Designing an antibody Fv against ClpS

The target was the Clp protease adapter protein ClpS from Myxococcia: MPKKEGALERDLQTLDKPKVQRPRLYEVLLHNDDYTTQEFVVYVLMRFFHHDAAKARQIMLHVHTRGVGVAGVFTYEVAETKAQQTIRFAREHEMPLQASIRAQEGSGGGEGSADGGGRA

The starting Fv, numbered sequentially along each chain: VH: QVQLQQSGAELVRAGSSVKMSCKASGYDFTSSYMNWVKQRPGQGLEWIGYIGVERGFTSYNEKFKGKTTLTVDRSSSTAYMQLRSLTSEDAAVYFCARLAGTSPNPKSNEGASWGQGTTLTVSS VL: DIQMTQTTSSLSASLGDRVTISCRASQDIYNSLNWYQQKPDGTVKLLIYYTSNLYSGVPSRFSGSGSGTDYSLTISNLEHEDIATYFCQQAYSRPFTFGGGTKLEIK

Modelled complex:
């Protein structure tokens, strides 16, 4: 039960600490196309993005109806790897599925550039 | 308006090959996919495969792998299907088609269209 | 492969009638089901995509419904131009497969 005083002191110590930077996070986007099947997209979301079946279908339907959807959020290197794994796997299975990454707005410990979004 | 204009009827000897064409107009051919579908007389429709025009990306029904080759010529907006080692089982009408997509998104289904069909007769 | 079954191969009805054409998939296809019409001259066109969405230019007397493995096309107020063969097609899993067709004739 030592957490009572420790919690208070840790709060005060946090106030004096140097800025701690968190890694910028990146979204992996799946893009709708005419011929990648629902079955395949659900499989990708479960296998490579570790969603359960219900969540995978929700994301898949969002991609199909809205044209694009977020499959997951990771650090830059992991997001890039996930996107490339998805594209490679799709091509091996004769699916035209496209994937890309983009910076998640507001991530990165607040040091992100306002101009980095480039939103049109 | 989307138009898919297929090459004329073919009469070809068993054992040889044939290549039929599907000329597309009225839409952005390069960003599209072209399906091919077989229909034998009095029978249903069989999906052969598709080709994505931009990348030349193909997908075939396993039943038709080895029998068919799908290609495109972007400069002439034309898709091709070659059938090899013809037998009487290959005598059919062959359609090129922009099938409905896999989603409810209206954009994915825009411009769905079928060619008029190419009749293939195989002589012994 | 997903098998698509249209148990009724031929159907005869009168002008003005309402008919329903059934299509059954061998497994759940999650509404990824399209309907095509083939006229007697052989021309084919899309009627309904993704179970219930009416394709542009198709008369509103056509409608689609269903879920899971069971789907149907309904044609109300039959007109002479509706003489055709109707095919369902699943797009859930490759290879894409079609039902055997239902030929509609008008008395």
């Amino acid at each position: 039960m030592p957490k009572k005083e420790g919690a208070l002191e840790r709060d005060l110590q946090t106030l004096d600490k140097p800025k701690v930077q968190r890694p910028r996070l990146y979204e992996v986007l799946l893009h709708n196309d005419d011929y990648t099947t629902q079955e395949f997209v659900v499989y990708v979301l479960m296998r490579f993005f570790h969603h359960d079946a219900a969540k995978a279908r929700q994301i898949m339907l969002h991609v199909h109806t809205r044209g694009v959807g977020v499959a997951g959020v990771f650090t830059y290197e992991v997001a890039e790897t996930k996107a490339q794994q998805t594209i490679r796997f799709a091509r091996e299975h004769e699916m035209p599925l496209q994937a890309s990454i983009r910076a998640q707005e507001g991530s990165g410990g607040g040091e992100g550039s306002a101009d980095g979004g480039g939103r049109a | 308006q989307v138009q898919l204009q297929q090459s004329g009827a073919e009469l070809v000897r068993a054992g040889s090959s044939v290549k039929m064409s599907c000329k597309a107009s009225g839409y952005d051919f390069t960003s599209s996919y072209m399906n091919w579908v077989k229909q034998r007389p009095g029978q249903g429709l069989e999906w052969i495969g598709y080709i994505g025009v931009e990348r030349g990306f193909t997908s075939y029904n396993e039943k038709f792998k080895g029998k068919t080759t799908l290609t495109v010529d972007r400069s002439s907006s034309t898709a091709y299907m070659q059938l090899r080692s013809l037998t009487s089982e290959d005598a059919a009408v062959y359609f090129c088609a922009r099938l409905a997509g896999t989603s409810p998104n209206p954009k994915s289904n825009e411009g769905a269209s079928w060619g008029q069909g190419t009749t293939l007769t195989v002589s012994s | 492969d997903i098998q698509m079954t249209q148990t009724t191969s031929s159907l005869s009805a009168s002008l003005g009638d309402r008919v329903t054409i059934s299509c059954r998939a061998s497994q759940d296809i999650y509404n990824s089901l399209n309907w095509y019409q083939q006229k007697p001259d052989g021309t084919v066109k899309l009627l309904i995509y993704y179970t219930s969405n009416l394709y542009s230019g198709v008369p509103s007397r056509f409608s689609g419904s269903g879920s899971g493995t069971d789907y149907s096309l309904t044609i109300s107020n039959l007109e002479h131009e509706d003489i055709a063969t109707y095919f369902c097609q699943q797009a859930y899993s490759r290879p894409f497969t079609f039902g055997g067709g239902t030929k509609l004739e008008i008395k």

The target site combined loop residues Asn32 to Thr37 and Glu94 to Pro96 with helical residues including Gln38, Glu39, Arg57, His64 and Arg91. Binder residues are labelled heavy or light, and all others belong to the target. Structures and binding outcomes alike were computed rather than measured. Each trial was compared with the parent sequence, the best design up to that point.

1. Heavy N35I with heavy S59D gave a large predicted loss in binding. Heavy Asn35, in CDR-H1, had hydrogen-bonded to Tyr35, and heavy Ser59, in CDR-H2, to Glu94. The variant could not be placed reliably. Isoleucine has no polar group to offer, and aspartate may have repelled Glu94.

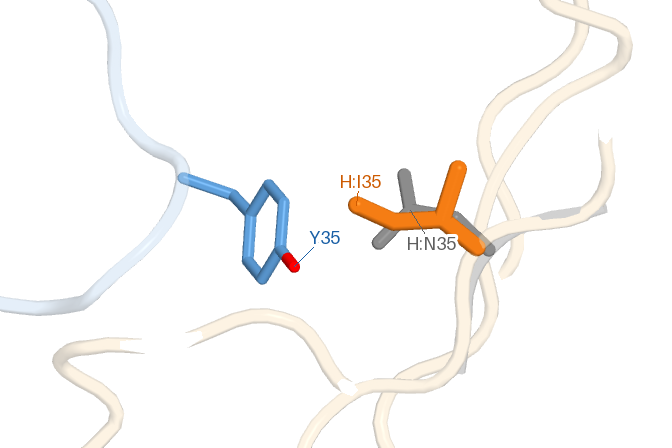
Heavy N35I near target Tyr35, overlaid on the parent pose, with the old side chain gray, the new one orange and target residues blue. Dashes in these pictures mark polar contacts in a single prediction; the description keeps to bonds found in a majority of the models.

2. The variant with heavy T102S and light Y30G was dropped, as it was predicted to bind worse. Heavy Thr102, in CDR-H3, had rested against Tyr35 and Thr37 and bonded to the backbone of that loop. Light Tyr30, in CDR-L1, had leaned on Arg57. The new pose was uncertain, but both edits removed surface that probably supported those contacts.

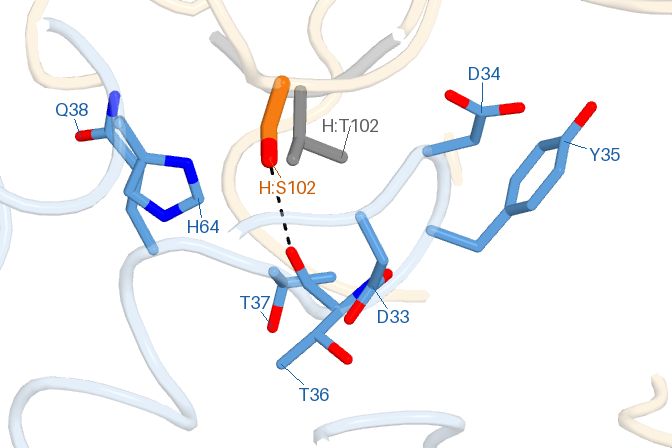
Heavy T102S beside target Asp33 to Gln38 and His64.

3. After heavy F57K and heavy S108T, predicted affinity fell. Heavy Phe57, in CDR-H2, had covered Arg91, Glu94, Met95 and Pro96, whereas lysine found no lasting partner. In CDR-H3, heavy Thr108 touched Asp34 instead of bonding to Asn32. A flexible, charged chain was probably a poor substitute for a flat ring on this patch.

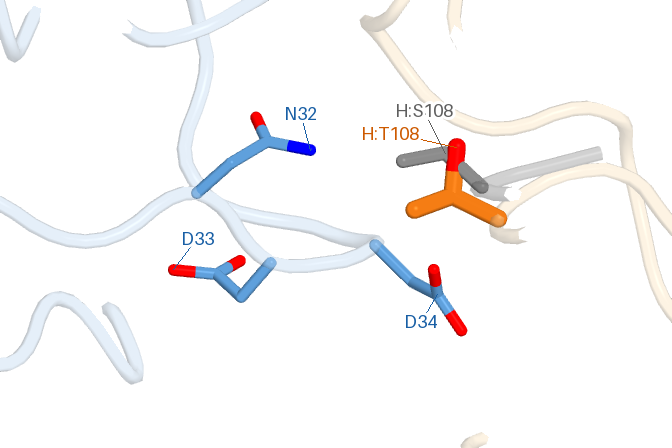
Heavy S108T beside target Asn32, Asp33 and Asp34.

4. Light S32N with light Y92W was a predicted winner and became the parent sequence. In CDR-L1, light Ser32 had only grazed Gln38, while the longer asparagine lay against it and formed a hydrogen bond. In CDR-L3, light Trp92 kept the tyrosine's contacts with Gln38 and Glu39, though not its backbone bond to Thr37. A closer fit around Gln38 plausibly outweighed this and some lost heavy-chain contacts.

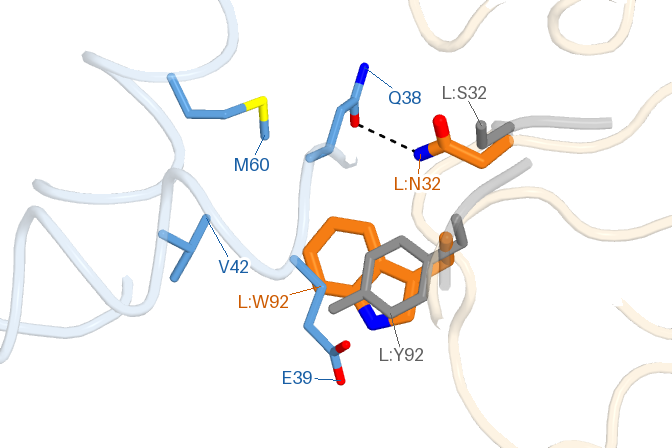
Light Y92W and S32N with target Gln38, Glu39, Val42 and Met60.

5. Heavy S103G with light Y30W made for an essentially unchanged binder in the prediction, and the parent sequence stayed. Heavy position 103, in CDR-H3, was marginal to the interface with either residue. Light Trp30 leaned on Arg57 as tyrosine had, so the larger ring apparently added little.

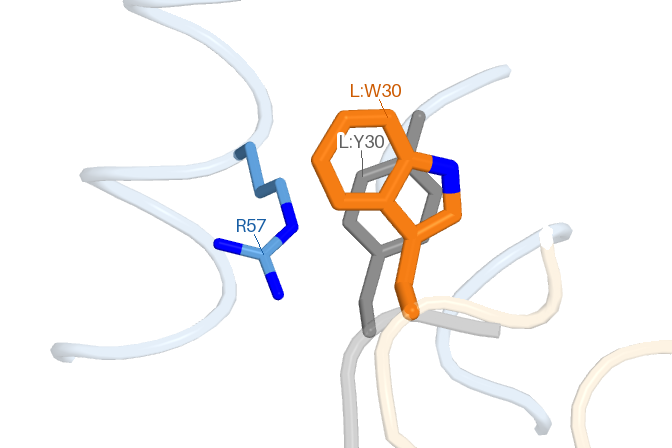
Light Y30W beside target Arg57.

6. For light Y50N with light W92M, the computed result was a large loss. Light Tyr50, in CDR-L2, had hydrogen-bonded to Gln38, and light Trp92 had covered Gln38 and Glu39. No dependable complex emerged. Removing two aromatic rings together may have left this helix poorly supported.

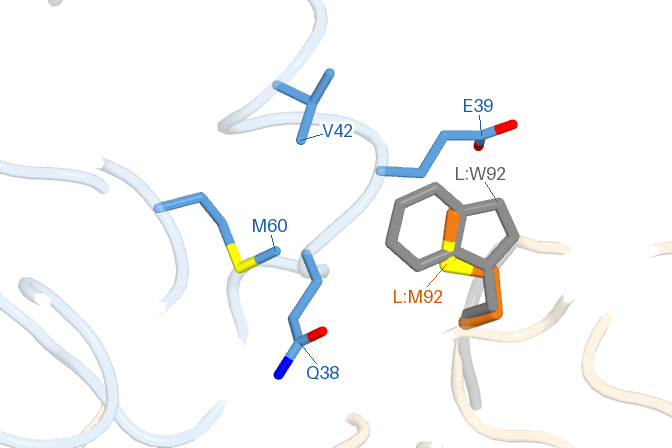
Light W92M, overlaid on the parent pose, with target Gln38, Glu39, Val42 and Met60.

7. The variant with heavy G101K and light R94K was kept as the new parent sequence, being predicted to bind better. In CDR-H3, heavy Gly101 had hardly reached Asp34, but lysine lay along both Asp34 and Tyr35. In CDR-L3, light Lys94 kept the arginine's contact with Met95, added Thr37, and bonded to the backbone of Glu94 instead of His93. Light Tyr50 lost its bond to Gln38. Fuller coverage of the two acidic loops may have explained the gain.

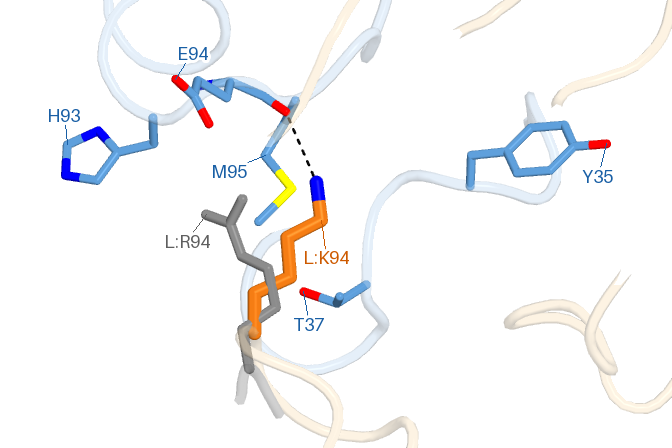
Light R94K among target Tyr35, Thr37, His93, Glu94 and Met95.

8. After heavy Y50L and heavy K101Y, predicted affinity was about level, and neither edit was retained. In CDR-H2, heavy Leu50 pressed against Tyr35, which the tyrosine had only brushed. Heavy Tyr101 kept the contact with Asp34 but not Tyr35. Heavy Ser59 gained hydrogen bonds while heavy Thr102 lost some, so the changes seemed to cancel.

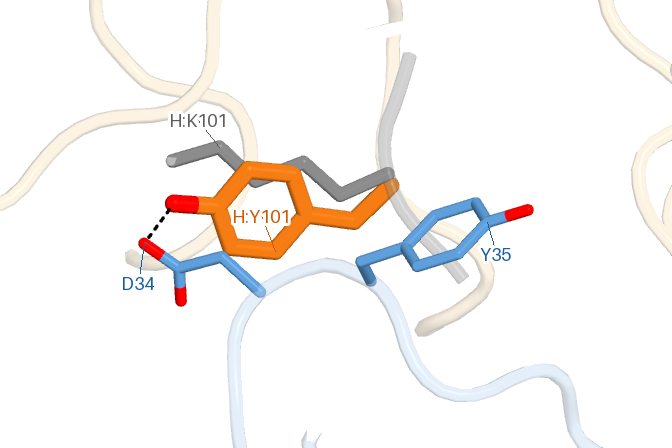
Heavy K101Y beside target Asp34 and Tyr35.

9. Light Y50F with light F96W was a predicted loser by a wide margin. Light position 50 made only glancing contact before and after. Light Phe96, in CDR-L3, had sat against Thr37, yet the larger tryptophan merely skimmed Tyr35 and Thr37. Heavy Thr102 also lost its backbone bond to Gln38. The bigger ring may not have fitted the space.

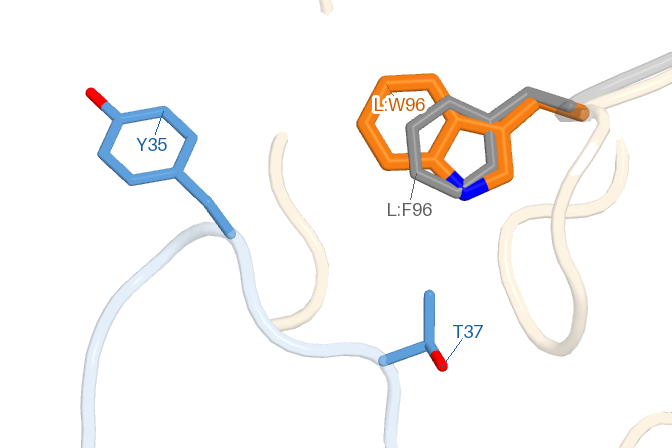
Light F96W beside target Tyr35 and Thr37.

10. Heavy Y33G with light Y30D made for a better predicted binder, which became the parent sequence. Light Asp30 stayed against Arg57 and added a salt bridge, which no aromatic residue could provide. In CDR-H1, heavy Gly33 gave up the tyrosine's contacts with Tyr35 and Pro96 but bonded to Asp34 through its backbone. Heavy Ser32 and heavy Tyr50 also bonded to Asp34, as heavy Thr102 let go of it. Removing the ring may have let the target loop settle closer.

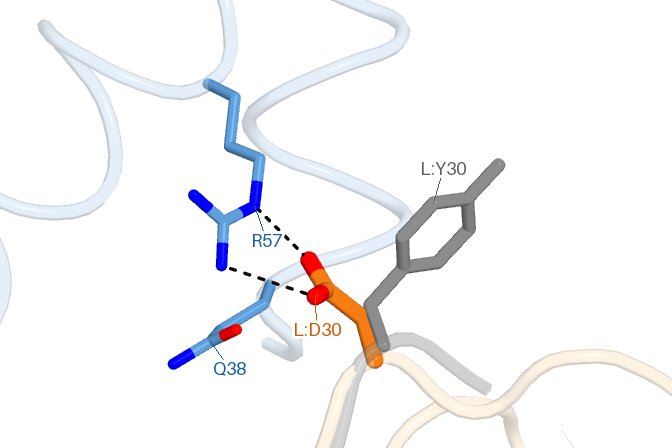
Light Y30D with target Gln38 and Arg57.

11. For heavy S108N with light K94S, the result was a loss in predicted binding. Heavy Asn108 bonded to Asn32 and the His64 backbone, which serine had scarcely reached. Light Ser94 bonded to Tyr35, but lacked the salt bridge to Glu94 and the contact with Met95 that lysine made in the parent sequence. The new hydrogen bonds apparently did not make up for that long, charged chain.

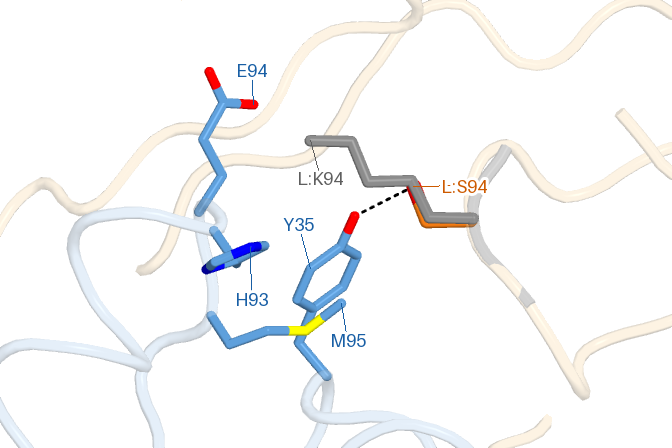
Light K94S among target Tyr35, His93, Glu94 and Met95.

12. The variant with heavy S103D and light N32F was dropped, with far worse predicted binding. Heavy Asp103 still bonded to His64, now through its own backbone. Light Phe32 spread over Gln38, Met60, Leu61 and His64 but could not reproduce the asparagine's hydrogen bond to Gln38, and heavy Thr102 lost its bond there too. The polar partners of Gln38 may have mattered more than extra nonpolar contact.

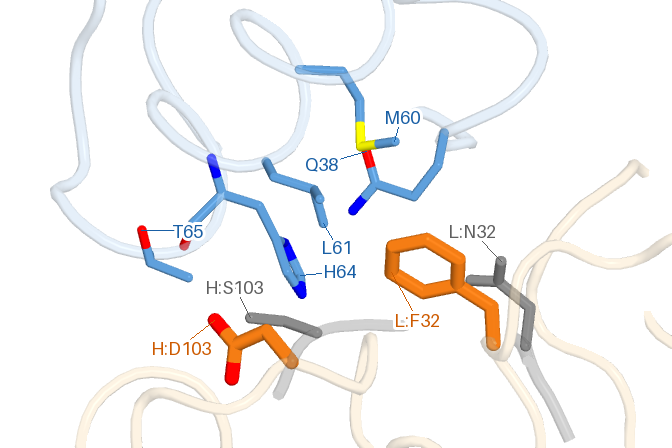
Light N32F and heavy S103D with target Gln38, Met60, Leu61, His64 and Thr65.

13. After heavy Y50F and heavy F57Q, the expected affinity declined. Heavy Phe50 still touched Tyr35 but lacked the hydroxyl for bonding to Asp34, and heavy Ser32 and heavy Gly33 switched their bonds from Asp34 to Tyr35. Heavy Gln57, like lysine earlier, made no persistent contact, again suggesting that the patch around Met95 and Pro96 suited a ring.

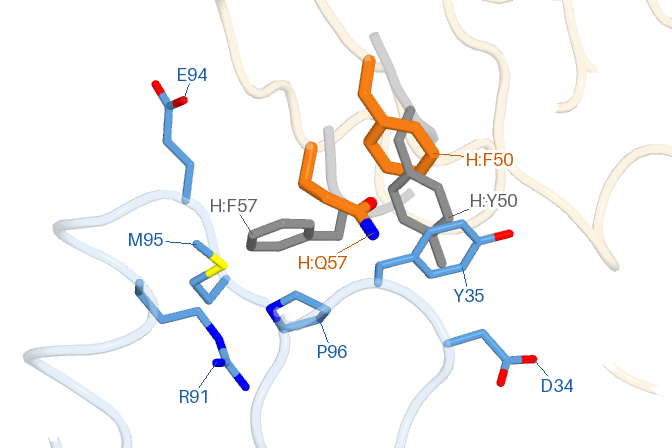
Heavy F57Q and Y50F with target Asp34, Tyr35, Arg91 and Glu94 to Pro96.

14. Light K94Y with light F96M was a heavy loser in the prediction. Light Lys94 had paired with Glu94 and touched Met95, while light Phe96 had rested on Tyr35 and Thr37. The variant's placement was too uncertain to interpret, though losing both a charge pair and a rigid ring was a plausible cause.

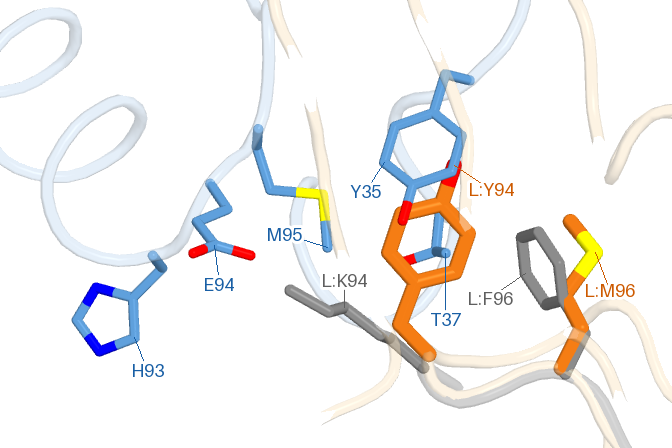
Light K94Y and F96M, overlaid on the parent pose, with target Tyr35, Thr37 and His93 to Met95.

15. Heavy G33R with light F96L made for a much worse predicted binder, and the pose shifted. Heavy Arg33 lay against Tyr35 and Pro96, its backbone bond moving from Asp34 to Tyr35. Light Leu96 lost the phenylalanine's hold on Tyr35 and Thr37. Heavy Lys101 gained a salt bridge to Asp34, but heavy Ser32 and heavy Tyr50 lost their bonds there. Either edit could have unseated the loop.

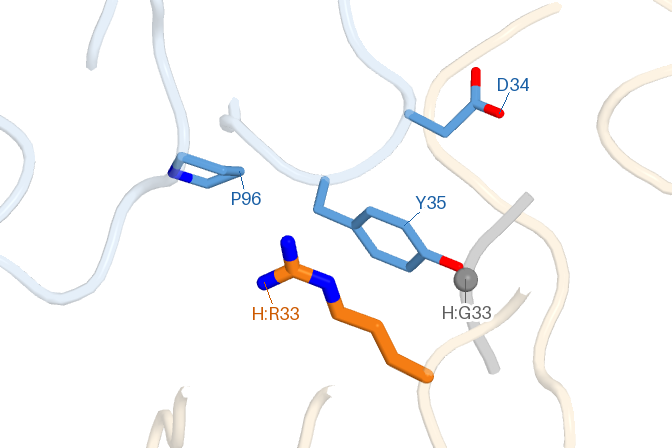
Heavy G33R beside target Asp34, Tyr35 and Pro96.

The best design was that of trial 10, carrying heavy Y33G and G101K with light Y30D, S32N, Y92W and R94K. It had a confidently modelled interface and was predicted to bind far better than the start.

Its sequence was: VH: QVQLQQSGAELVRAGSSVKMSCKASGYDFTSSGMNWVKQRPGQGLEWIGYIGVERGFTSYNEKFKGKTTLTVDRSSSTAYMQLRSLTSEDAAVYFCARLAKTSPNPKSNEGASWGQGTTLTVSS VL: DIQMTQTTSSLSASLGDRVTISCRASQDIDNNLNWYQQKPDGTVKLLIYYTSNLYSGVPSRFSGSGSGTDYSLTISNLEHEDIATYFCQQAWSKPFTFGGGTKLEIK

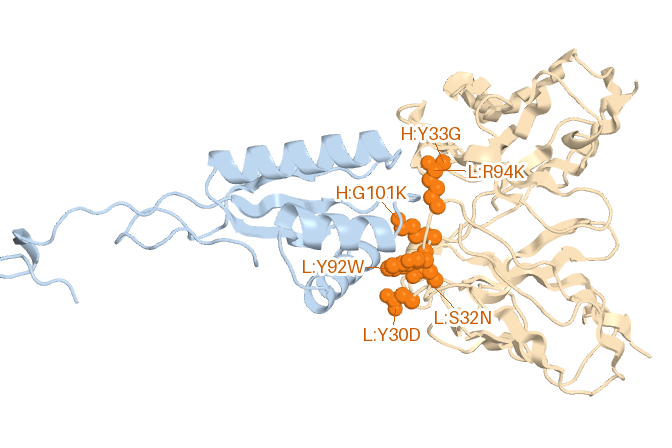
The final complex, with the target pale blue, the binder pale orange and the changed side chains as orange spheres.

Because edits came in pairs, the preferences at single positions remained inferences. At the central loop, the predictions favored hydrogen-bond donors around Asp34, supplied by heavy Ser32, heavy Tyr50 and the backbone of a small heavy Gly33. Heavy Lys101 lay alongside and, in the final model, paired with Asp33. They also favored phenylalanine at light 96 against Tyr35 and Thr37, and at heavy 57 over Arg91 and Glu94 to Pro96.

Elsewhere, the predictions favored a polar light Asn32 and an aromatic light Trp92 at Gln38, an acidic light Asp30 opposite Arg57, and a long, basic light Lys94 near Glu94. They argued against replacing either phenylalanine, removing the positive charge near Glu94 or adding an acid there, and trading the hydrogen bonds to Gln38 for hydrophobic bulk.